Designing a minibinder against a Roadblock/LAMTOR2 domain protein

The surface our binder covers is a largely hydrophobic stretch where the target's first helix lies beside a sheet of strands. The target is a Roadblock/LAMTOR2 domain-containing protein from Heterotrichida, and the binder is a 65-residue design with two helices. Every structure and binding effect here is computed, and none is measured.

Here is the target: MASTMAEIEETMKRLTEPDFILGYAIYSPDAIPIKYKKLEYKQVVQYGALISSLLLRAKTNIRNLDLKPPDTELQTIRIRTLRDTELIISHVNDNFMLVIQQCEGKNKPQADEGKAEEVKEA

And here is the starting design: MTEEQKELLEELERMYPNFDEIGENYIKKEVAKGASEEDAKKKAKMMRIIMMLMIRHQRAIRDRN

Co-folded model of the target and the binder:
Amino acid sequence: MASTMAEIEETMKRLTEPDFILGYAIYSPDAIPIKYKKLEYKQVVQYGALISSLLLRAKTNIRNLDLKPPDTELQTIRIRTLRDTELIISHVNDNFMLVIQQCEGKNKPQADEGKAEEVKEA
Amino acid sequence: MTEEQKELLEELERMYPNFDEIGENYIKKEVAKGASEEDAKKKAKMMRIIMMLMIRHQRAIRDRN
Repeated sequence: MASTMAEIEETMKRLTEPDFILGYAIYSPDAIPIKYKKLEYKQVVQYGALISSLLLRAKTNIRNLDLKPPDTELQTIRIRTLRDTELIISHVNDNFMLVIQQCEGKNKPQADEGKAEEVKEA
Repeated sequence: MTEEQKELLEELERMYPNFDEIGENYIKKEVAKGASEEDAKKKAKMMRIIMMLMIRHQRAIRDRN
């Protein structure tokens, strides 16, 4: 079965379509937005500058921990803020992506009673 | 090249075994329509990077489960 570029783009759309994804942005190495959804352009530009700085610092700091390779190679940064918002920052070849995920706008954990049940029992 | 980058490339190859051919065909089609070959190549290269980023994100979500 032959795949086309349009089919690959459709797969990318489906991967980012879930409601719990509040928005995402993908950046060039110079922090110039390449692709983004569910965010305003002004936000995307501001986030690029901030996340680029954070990512650079994280890469440097991880290397300065003197861990053994490959533990010196940053893969992903996850930041959990209050109310279950999560920022996930990934990079490949100096390009980077920010995904903002939040359970708050989606039916906050009533659908995950198993996990809420564990928290209540603790 | 990191171990994680190898795994990302392998997963991309599993999803689209002919990914490079898709990119080459895209470039040929765009040039035939009058687009710059340089611009078409940049887009095909960027698509690979975006797919690798998305695979890495999907792994991050999966690892939480």

We compare each mutant with the template, meaning the best design so far. The mutated residues always belong to the binder, and the residues they touch belong to the target.

We begin with Phe19→Leu + Ile49→Gln. Phe19 rests on Ile8 in the target's helix, and Ile49 against Asn95. In this mutant, predicted recognition of the target is poorer. No reliable pose emerges, so we have no new contacts to read. A smaller side chain at 19 or a polar one at 49 could be responsible.

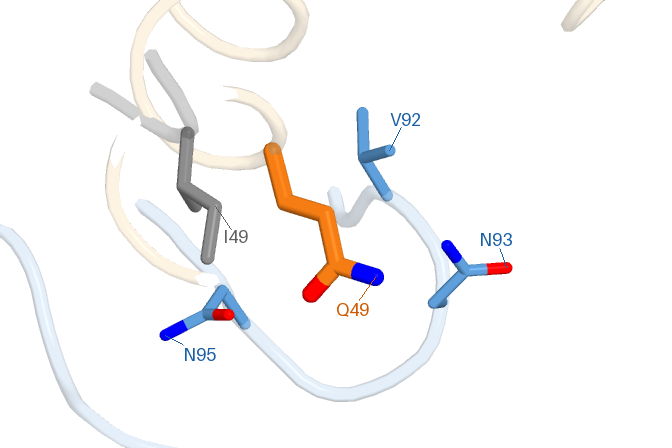
Ile49→Gln near target Val92, Asn93 and Asn95, with the old side chain gray, the new one orange and the target's residues blue. Each close-up shows one of several predicted models, with close polar atoms joined by dashes; the discussion ignores those that don't recur across predictions.

Next is Ile49→Thr + Met54→Gln + Arg56→Phe. Ile49 touches Asn95, Met54 nestles among Met12, Leu15, Thr16, Tyr24 and Met97, and Arg56 hydrogen-bonds to the backbone of His91. What this produces is weaker predicted binding, with no dependable pose. Burying a polar amide at 54 may be costly, and phenylalanine cannot make arginine's hydrogen bond, but we cannot separate the effects.

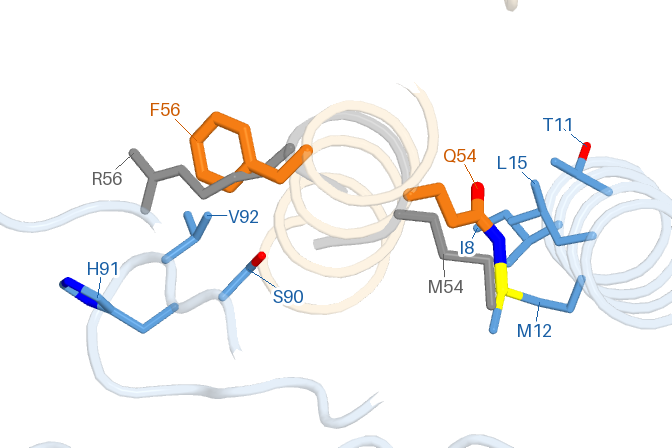
Met54→Gln and Arg56→Phe, with target Met12, Leu15, Ser90, His91 and Val92.

Thr2→Lys changes a loop residue that has no lasting contact with the target. Taken alone, it may well leave predicted binding as tight as the template's. The lysine finds no partner either, which is probably why it matters so little.

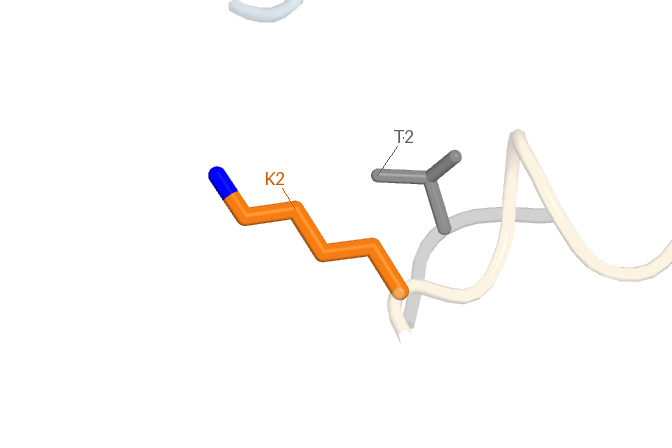
Thr2→Lys, with the old binder laid onto the new pose and no target residue close enough to draw.

Now consider Gly23→Leu + Ile49→Glu + Arg64→Ile. Gly23 has no regular partner, Ile49 meets Asn95, and Arg64 forms a salt bridge with Glu86 while lying near the like charges of Arg78 and Arg80. When we assess binding, the mutant is predicted to hold less strongly than the template. Its pose is uncertain, though the lost salt bridge and the new charge at 49 are both suspects.

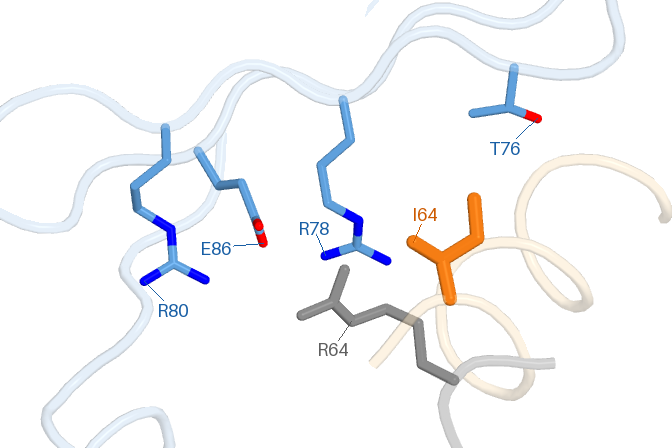
Arg64→Ile, with target Thr76, Arg78, Arg80 and Glu86.

In Met47→Glu + Arg56→Asn, the methionine being replaced lies on Met5, Ile8 and Met12, and the arginine reaches Gln75, Ser90 and His91. With these in place, the binder plausibly binds worse, and the prediction settles on no clear pose. A carboxylate seems a poor match for three hydrophobic neighbours, although the shorter side chain at 56 may contribute.

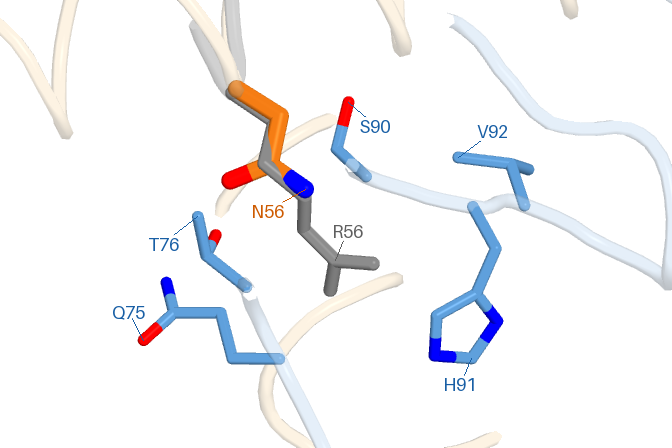
Arg56→Asn, with target Gln75, Thr76, Ser90, His91 and Val92.

Phe19→Val + Leu53→Asn alters the contact with Ile8 and a leucine that sits on Ser90, His91, Val92, Phe96 and Met97. Here, computed recognition is poorer, again without a trustworthy pose. Both mutations remove hydrophobic surface, and this template may be unable to spare so much.

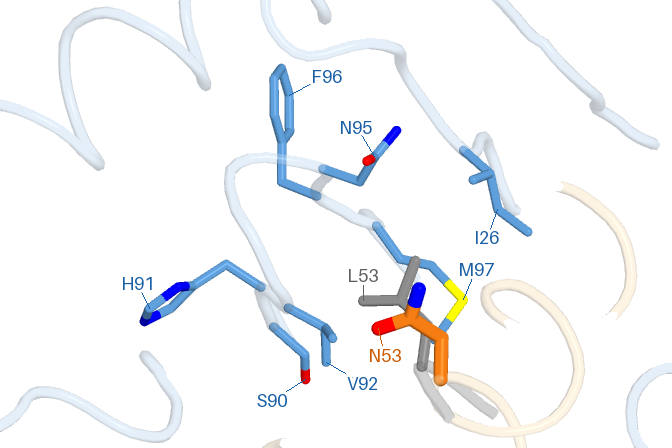
Leu53→Asn, laid onto the earlier design's pose, with target Ile26, Ser90, Val92, Phe96 and Met97.

We turn to Ile22→Ser + Ile50→Phe + Met51→Trp. Ile22 covers Ser3, Thr4 and Ile8, Ile50 touches Met12 and Ile26, and Met51 touches Ile8 and Met12. The combination produces weaker predicted binding and no convincing placement. Serine may leave a gap, or two new rings may crowd the target's helix.

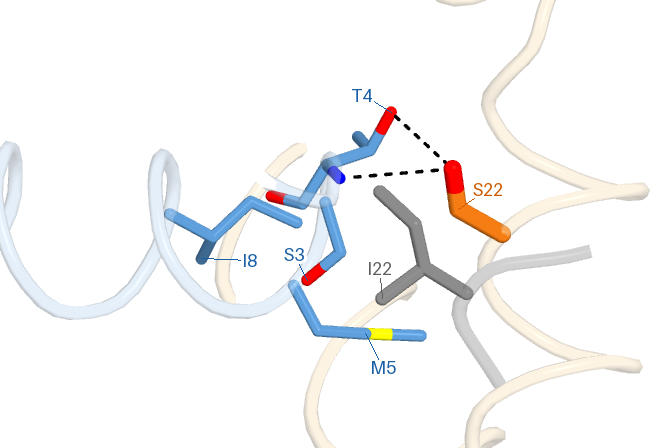
Ile22→Ser, with target Ser3, Thr4, Met5 and Ile8.

His57→Trp replaces a ring lying on the strand residues Ile88, Met97 and Val99. On its own, this mutation may well give tighter binding than the template, by the prediction. Tryptophan keeps Ile88 and Val99, reaches Leu15, Thr16 and Ile21, and hydrogen-bonds to Gln101. Its larger ring appears to bridge helix and sheet while still offering a hydrogen-bond donor. This becomes the template.

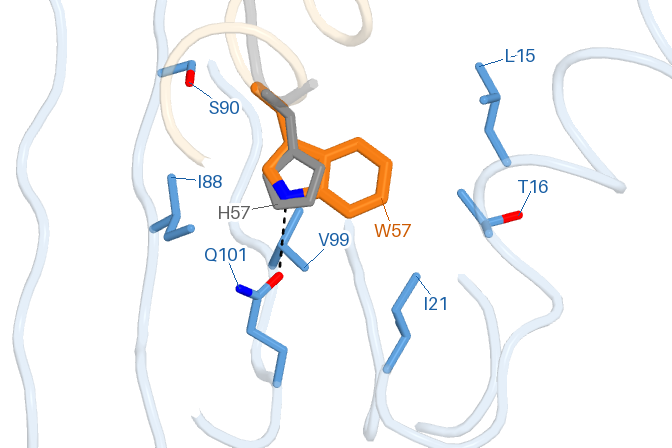
His57→Trp, with target Leu15, Thr16, Ile21, Ile88, Val99 and Gln101.

In Phe19→Trp + Tyr26→Glu + Lys43→Asn, the original residues contact Ile8, Met5 and, through a salt bridge, Glu9, respectively. Assessed for binding, the mutant is expected to hold less strongly than the template. Trp19 touches Met5 and Ile8, and Glu26 still meets Met5, but Asn43 only grazes Met5. The binder's Tyr16 and Ile22 also lose Ile8. The missing salt bridge or this rearranged packing could explain the drop.

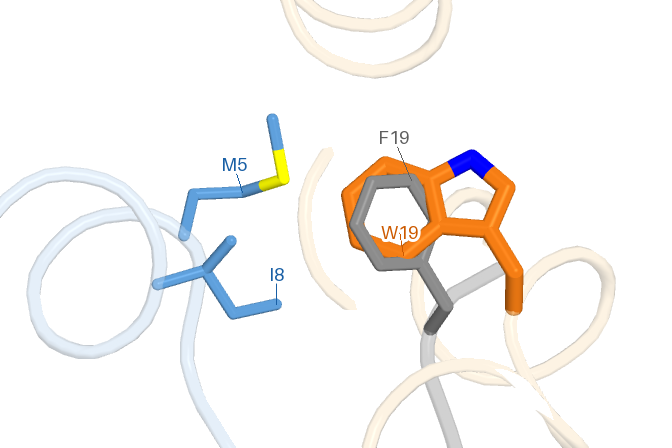
Phe19→Trp, with target Met5 and Ile8.

Then comes Glu4→Tyr + Met54→Phe + Ile61→Leu. Glu4 hydrogen-bonds to Gln75 but sits near the like-charged Glu73, Met54 touches Met12, Thr16 and Met97, and Ile61 merely brushes Ile88 and Gln101. With all three in place, the binder plausibly binds far better in the prediction. Phe54 adds Tyr24 to methionine's partners, Leu61 settles on Ile88, and Tyr4 just skims Arg14. Fuller packing and relief of charge repulsion may both help, though no single mutation can claim the gain. All three enter the template.

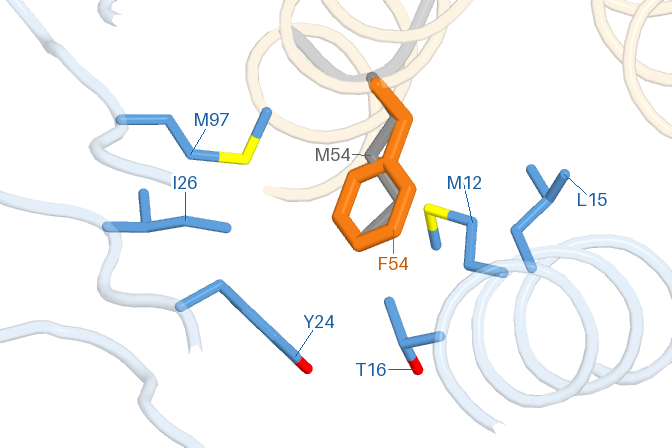
Met54→Phe, with target Met12, Leu15, Thr16, Tyr24, Ile26 and Met97.

Trp57→His reverses an earlier mutation, removing the ring that spans Leu15, Thr16, Ile21, Ile88, Met97 and Val99 and bonds to Gln101. In this mutant, predicted recognition is far poorer. Histidine retains only Ile88, Met97 and Val99. Because nothing else is mutated, this is good evidence that tryptophan's reach matters, and we keep it.

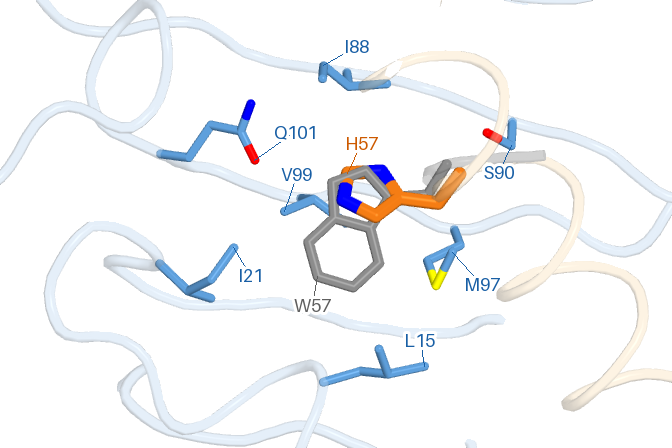
Trp57→His, with target Leu15, Ile21, Ile88, Met97, Val99 and Gln101.

Pro17→Ala + Ile49→Val pairs a proline that makes no consistent target contact with an isoleucine on Val92 and Asn95. What they produce is tighter predicted binding. Val49 keeps the same partners and Ala17 has none, while the binder's Met15 gains Ser3, Glu7 and Thr11. Removing a proline may let the binder's first helix sit better, but the mutated residues' own contacts don't explain the gain. We carry both forward.

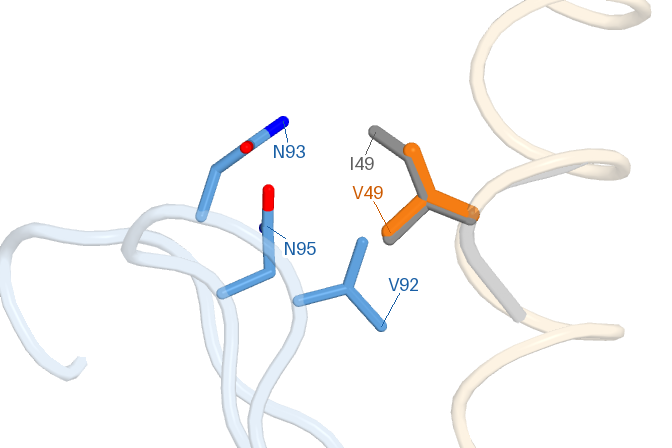
Ile49→Val, with target Val92, Asn93 and Asn95.

With Arg56→Gln we replace a side chain that touches Gln75 and Val92 and bonds to the His91 backbone. Taken alone, the mutant may well bind as tightly as the template, according to the prediction. Glutamine makes only glancing contacts, so that hydrogen bond seems dispensable here. The template keeps arginine.

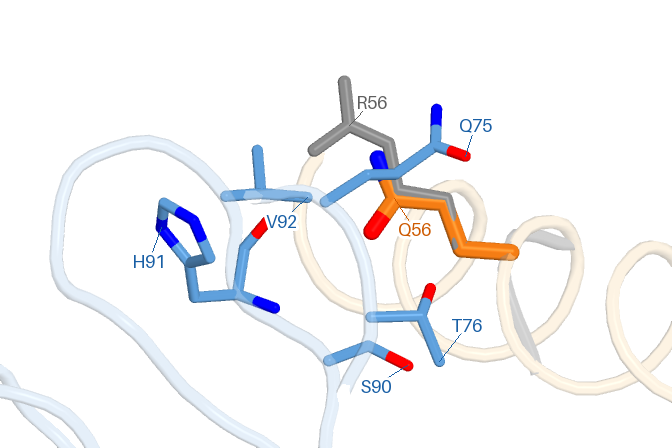
Arg56→Gln, with target Gln75, Thr76, Ser90, His91 and Val92.

In Tyr26→Arg + Phe54→His, the tyrosine rests on Met5, and the phenylalanine on Met12, Thr16, Tyr24, Ile26 and Met97. We assess binding, and the mutant is predicted to hold about as strongly as the template. Arg26 still meets Met5, while His54 keeps just Met12 and Met97. A flat ring may be enough at 54, unless arginine is offsetting a loss. Neither is adopted.

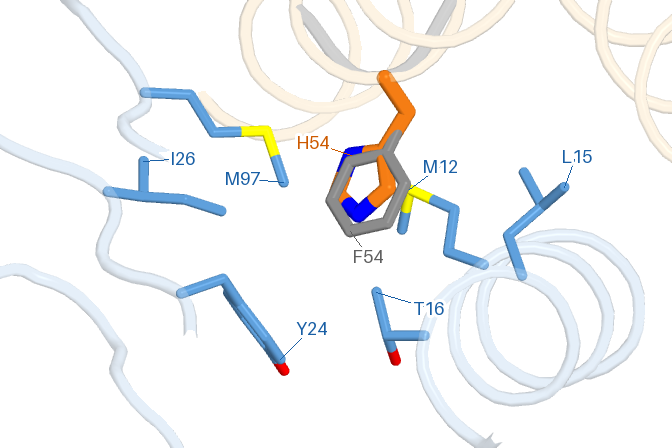
Phe54→His, with target Met12, Thr16, Tyr24, Ile26 and Met97.

Ala60→Met enlarges a residue whose backbone hydrogen-bonds to Arg78. With methionine in place, the modelled binder plausibly binds about the same. It lies on Thr76, Arg78 and Ile88, but the binder's Leu61 loses Ile88 and Trp57 loses Leu15. The gains and losses may cancel, and alanine stays.

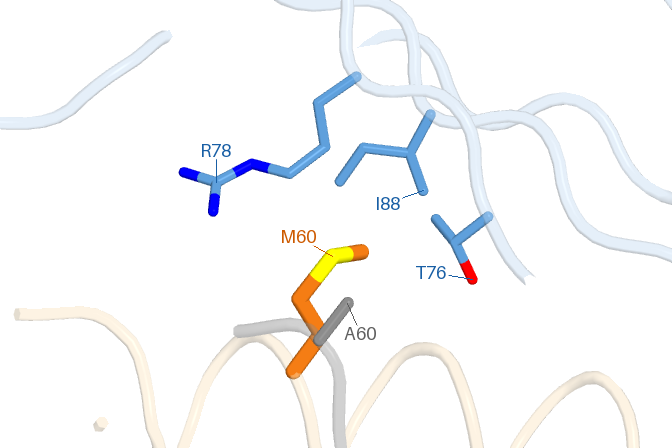
Ala60→Met, with target Thr76, Arg78 and Ile88.

Now take Val49→Leu + Leu53→Asn + Leu61→Met. Val49 touches Val92 and Asn95, Leu53 covers His91, Val92, Asn95, Phe96 and Met97, and Leu61 meets Ile88. Predicted recognition is intact, and the template stands. Leu49 keeps Asn95, Asn53 touches Ile26 and Met97, and Met61 shifts to Gln101. Asn53 appeared earlier in a poorer mutant, so either its companion Val19 was the trouble then, or this template is more forgiving.

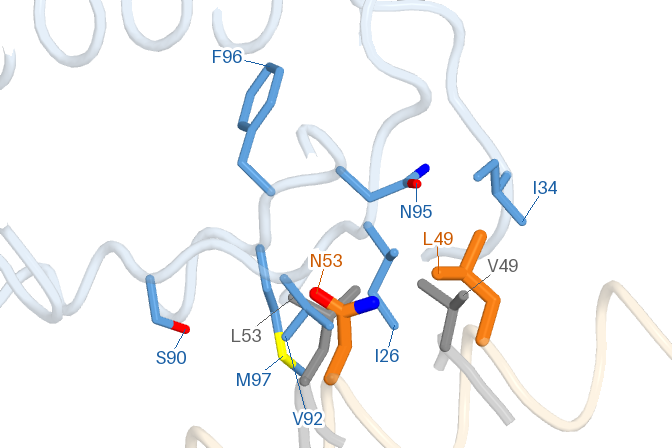
Leu53→Asn and Val49→Leu, with target Ile26, Val92, Asn95, Phe96 and Met97.

In Ala44→Met + Arg56→Lys + Leu61→Phe, the alanine scarcely reaches Met5, the arginine bonds to the His91 backbone, and the leucine lies on Ile88. The result is essentially unaltered predicted binding. Met44 finds no stable partner, Lys56 preserves the hydrogen bond, and Phe61 moves to Phe20. These look like even trades, and none is kept.

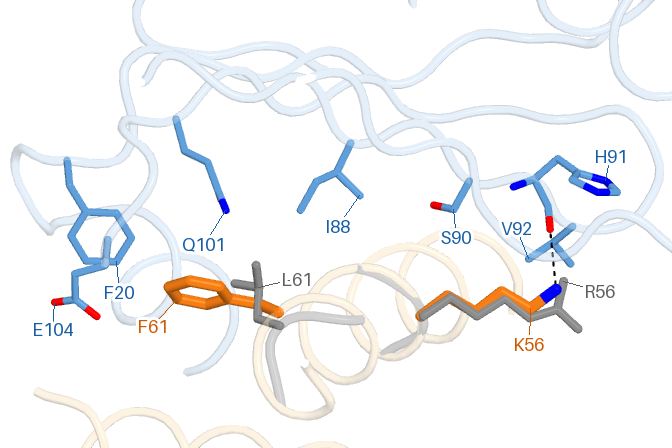
Arg56→Lys and Leu61→Phe, with target Phe20, Ile88, His91 and Val92.

Gln58→Ile changes a residue that leans on Leu15. By itself, it may well match the template in predicted binding. Isoleucine touches the same leucine and nothing new, so extra hydrophobicity seems to buy little here. Glutamine remains.

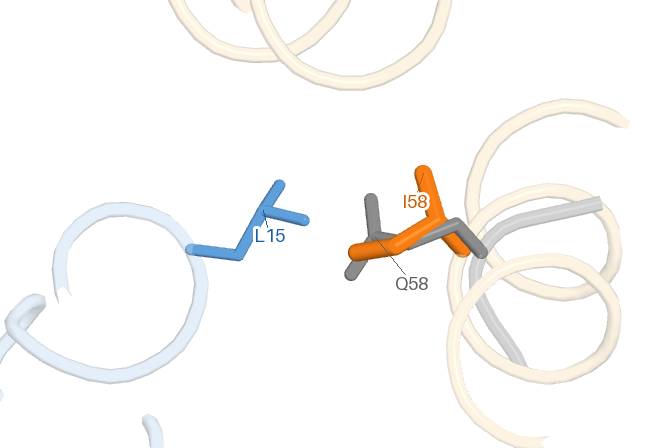
Gln58→Ile, with target Leu15.

The best design overall therefore carries Glu4→Tyr + Pro17→Ala + Ile49→Val + Met54→Phe + His57→Trp + Ile61→Leu. It is predicted to bind far better than the starting design, and its interface is modelled with confidence.

Here is its sequence: MTEYQKELLEELERMYANFDEIGENYIKKEVAKGASEEDAKKKAKMMRVIMMLFIRWQRALRDRN

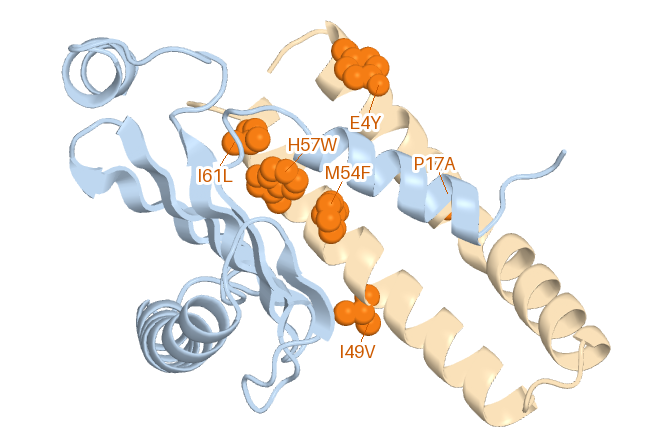
The whole final complex, with the target pale blue, the binder pale orange and the side chains that differ from the start as orange spheres.

So what does this target want? Above all, the predictions favor tryptophan at binder position 57, bridging the target's helix and sheet and bonding to Gln101. Beside it they favor a ring at 54, against Met12 and Met97. The binder's Phe19, Ile22, Met47, Ile50 and Met51 supply hydrophobic cover for the target's helix around Met5, Ile8 and Met12, while Val49 and Leu53 lie against Val92 and Asn95. Alanine at 17 and tyrosine at 4 belong to the favored design too, although neither is tested alone.

Binder positions 2, 56, 58, 60 and 61 each tolerate some change. The clearest thing to avoid is shrinking Trp57 to histidine. More tentatively, since these come only in combinations, the predictions disfavor replacing Phe19, putting a charge at 47 or a polar side chain at 49, and crowding 50 and 51 with aromatic rings.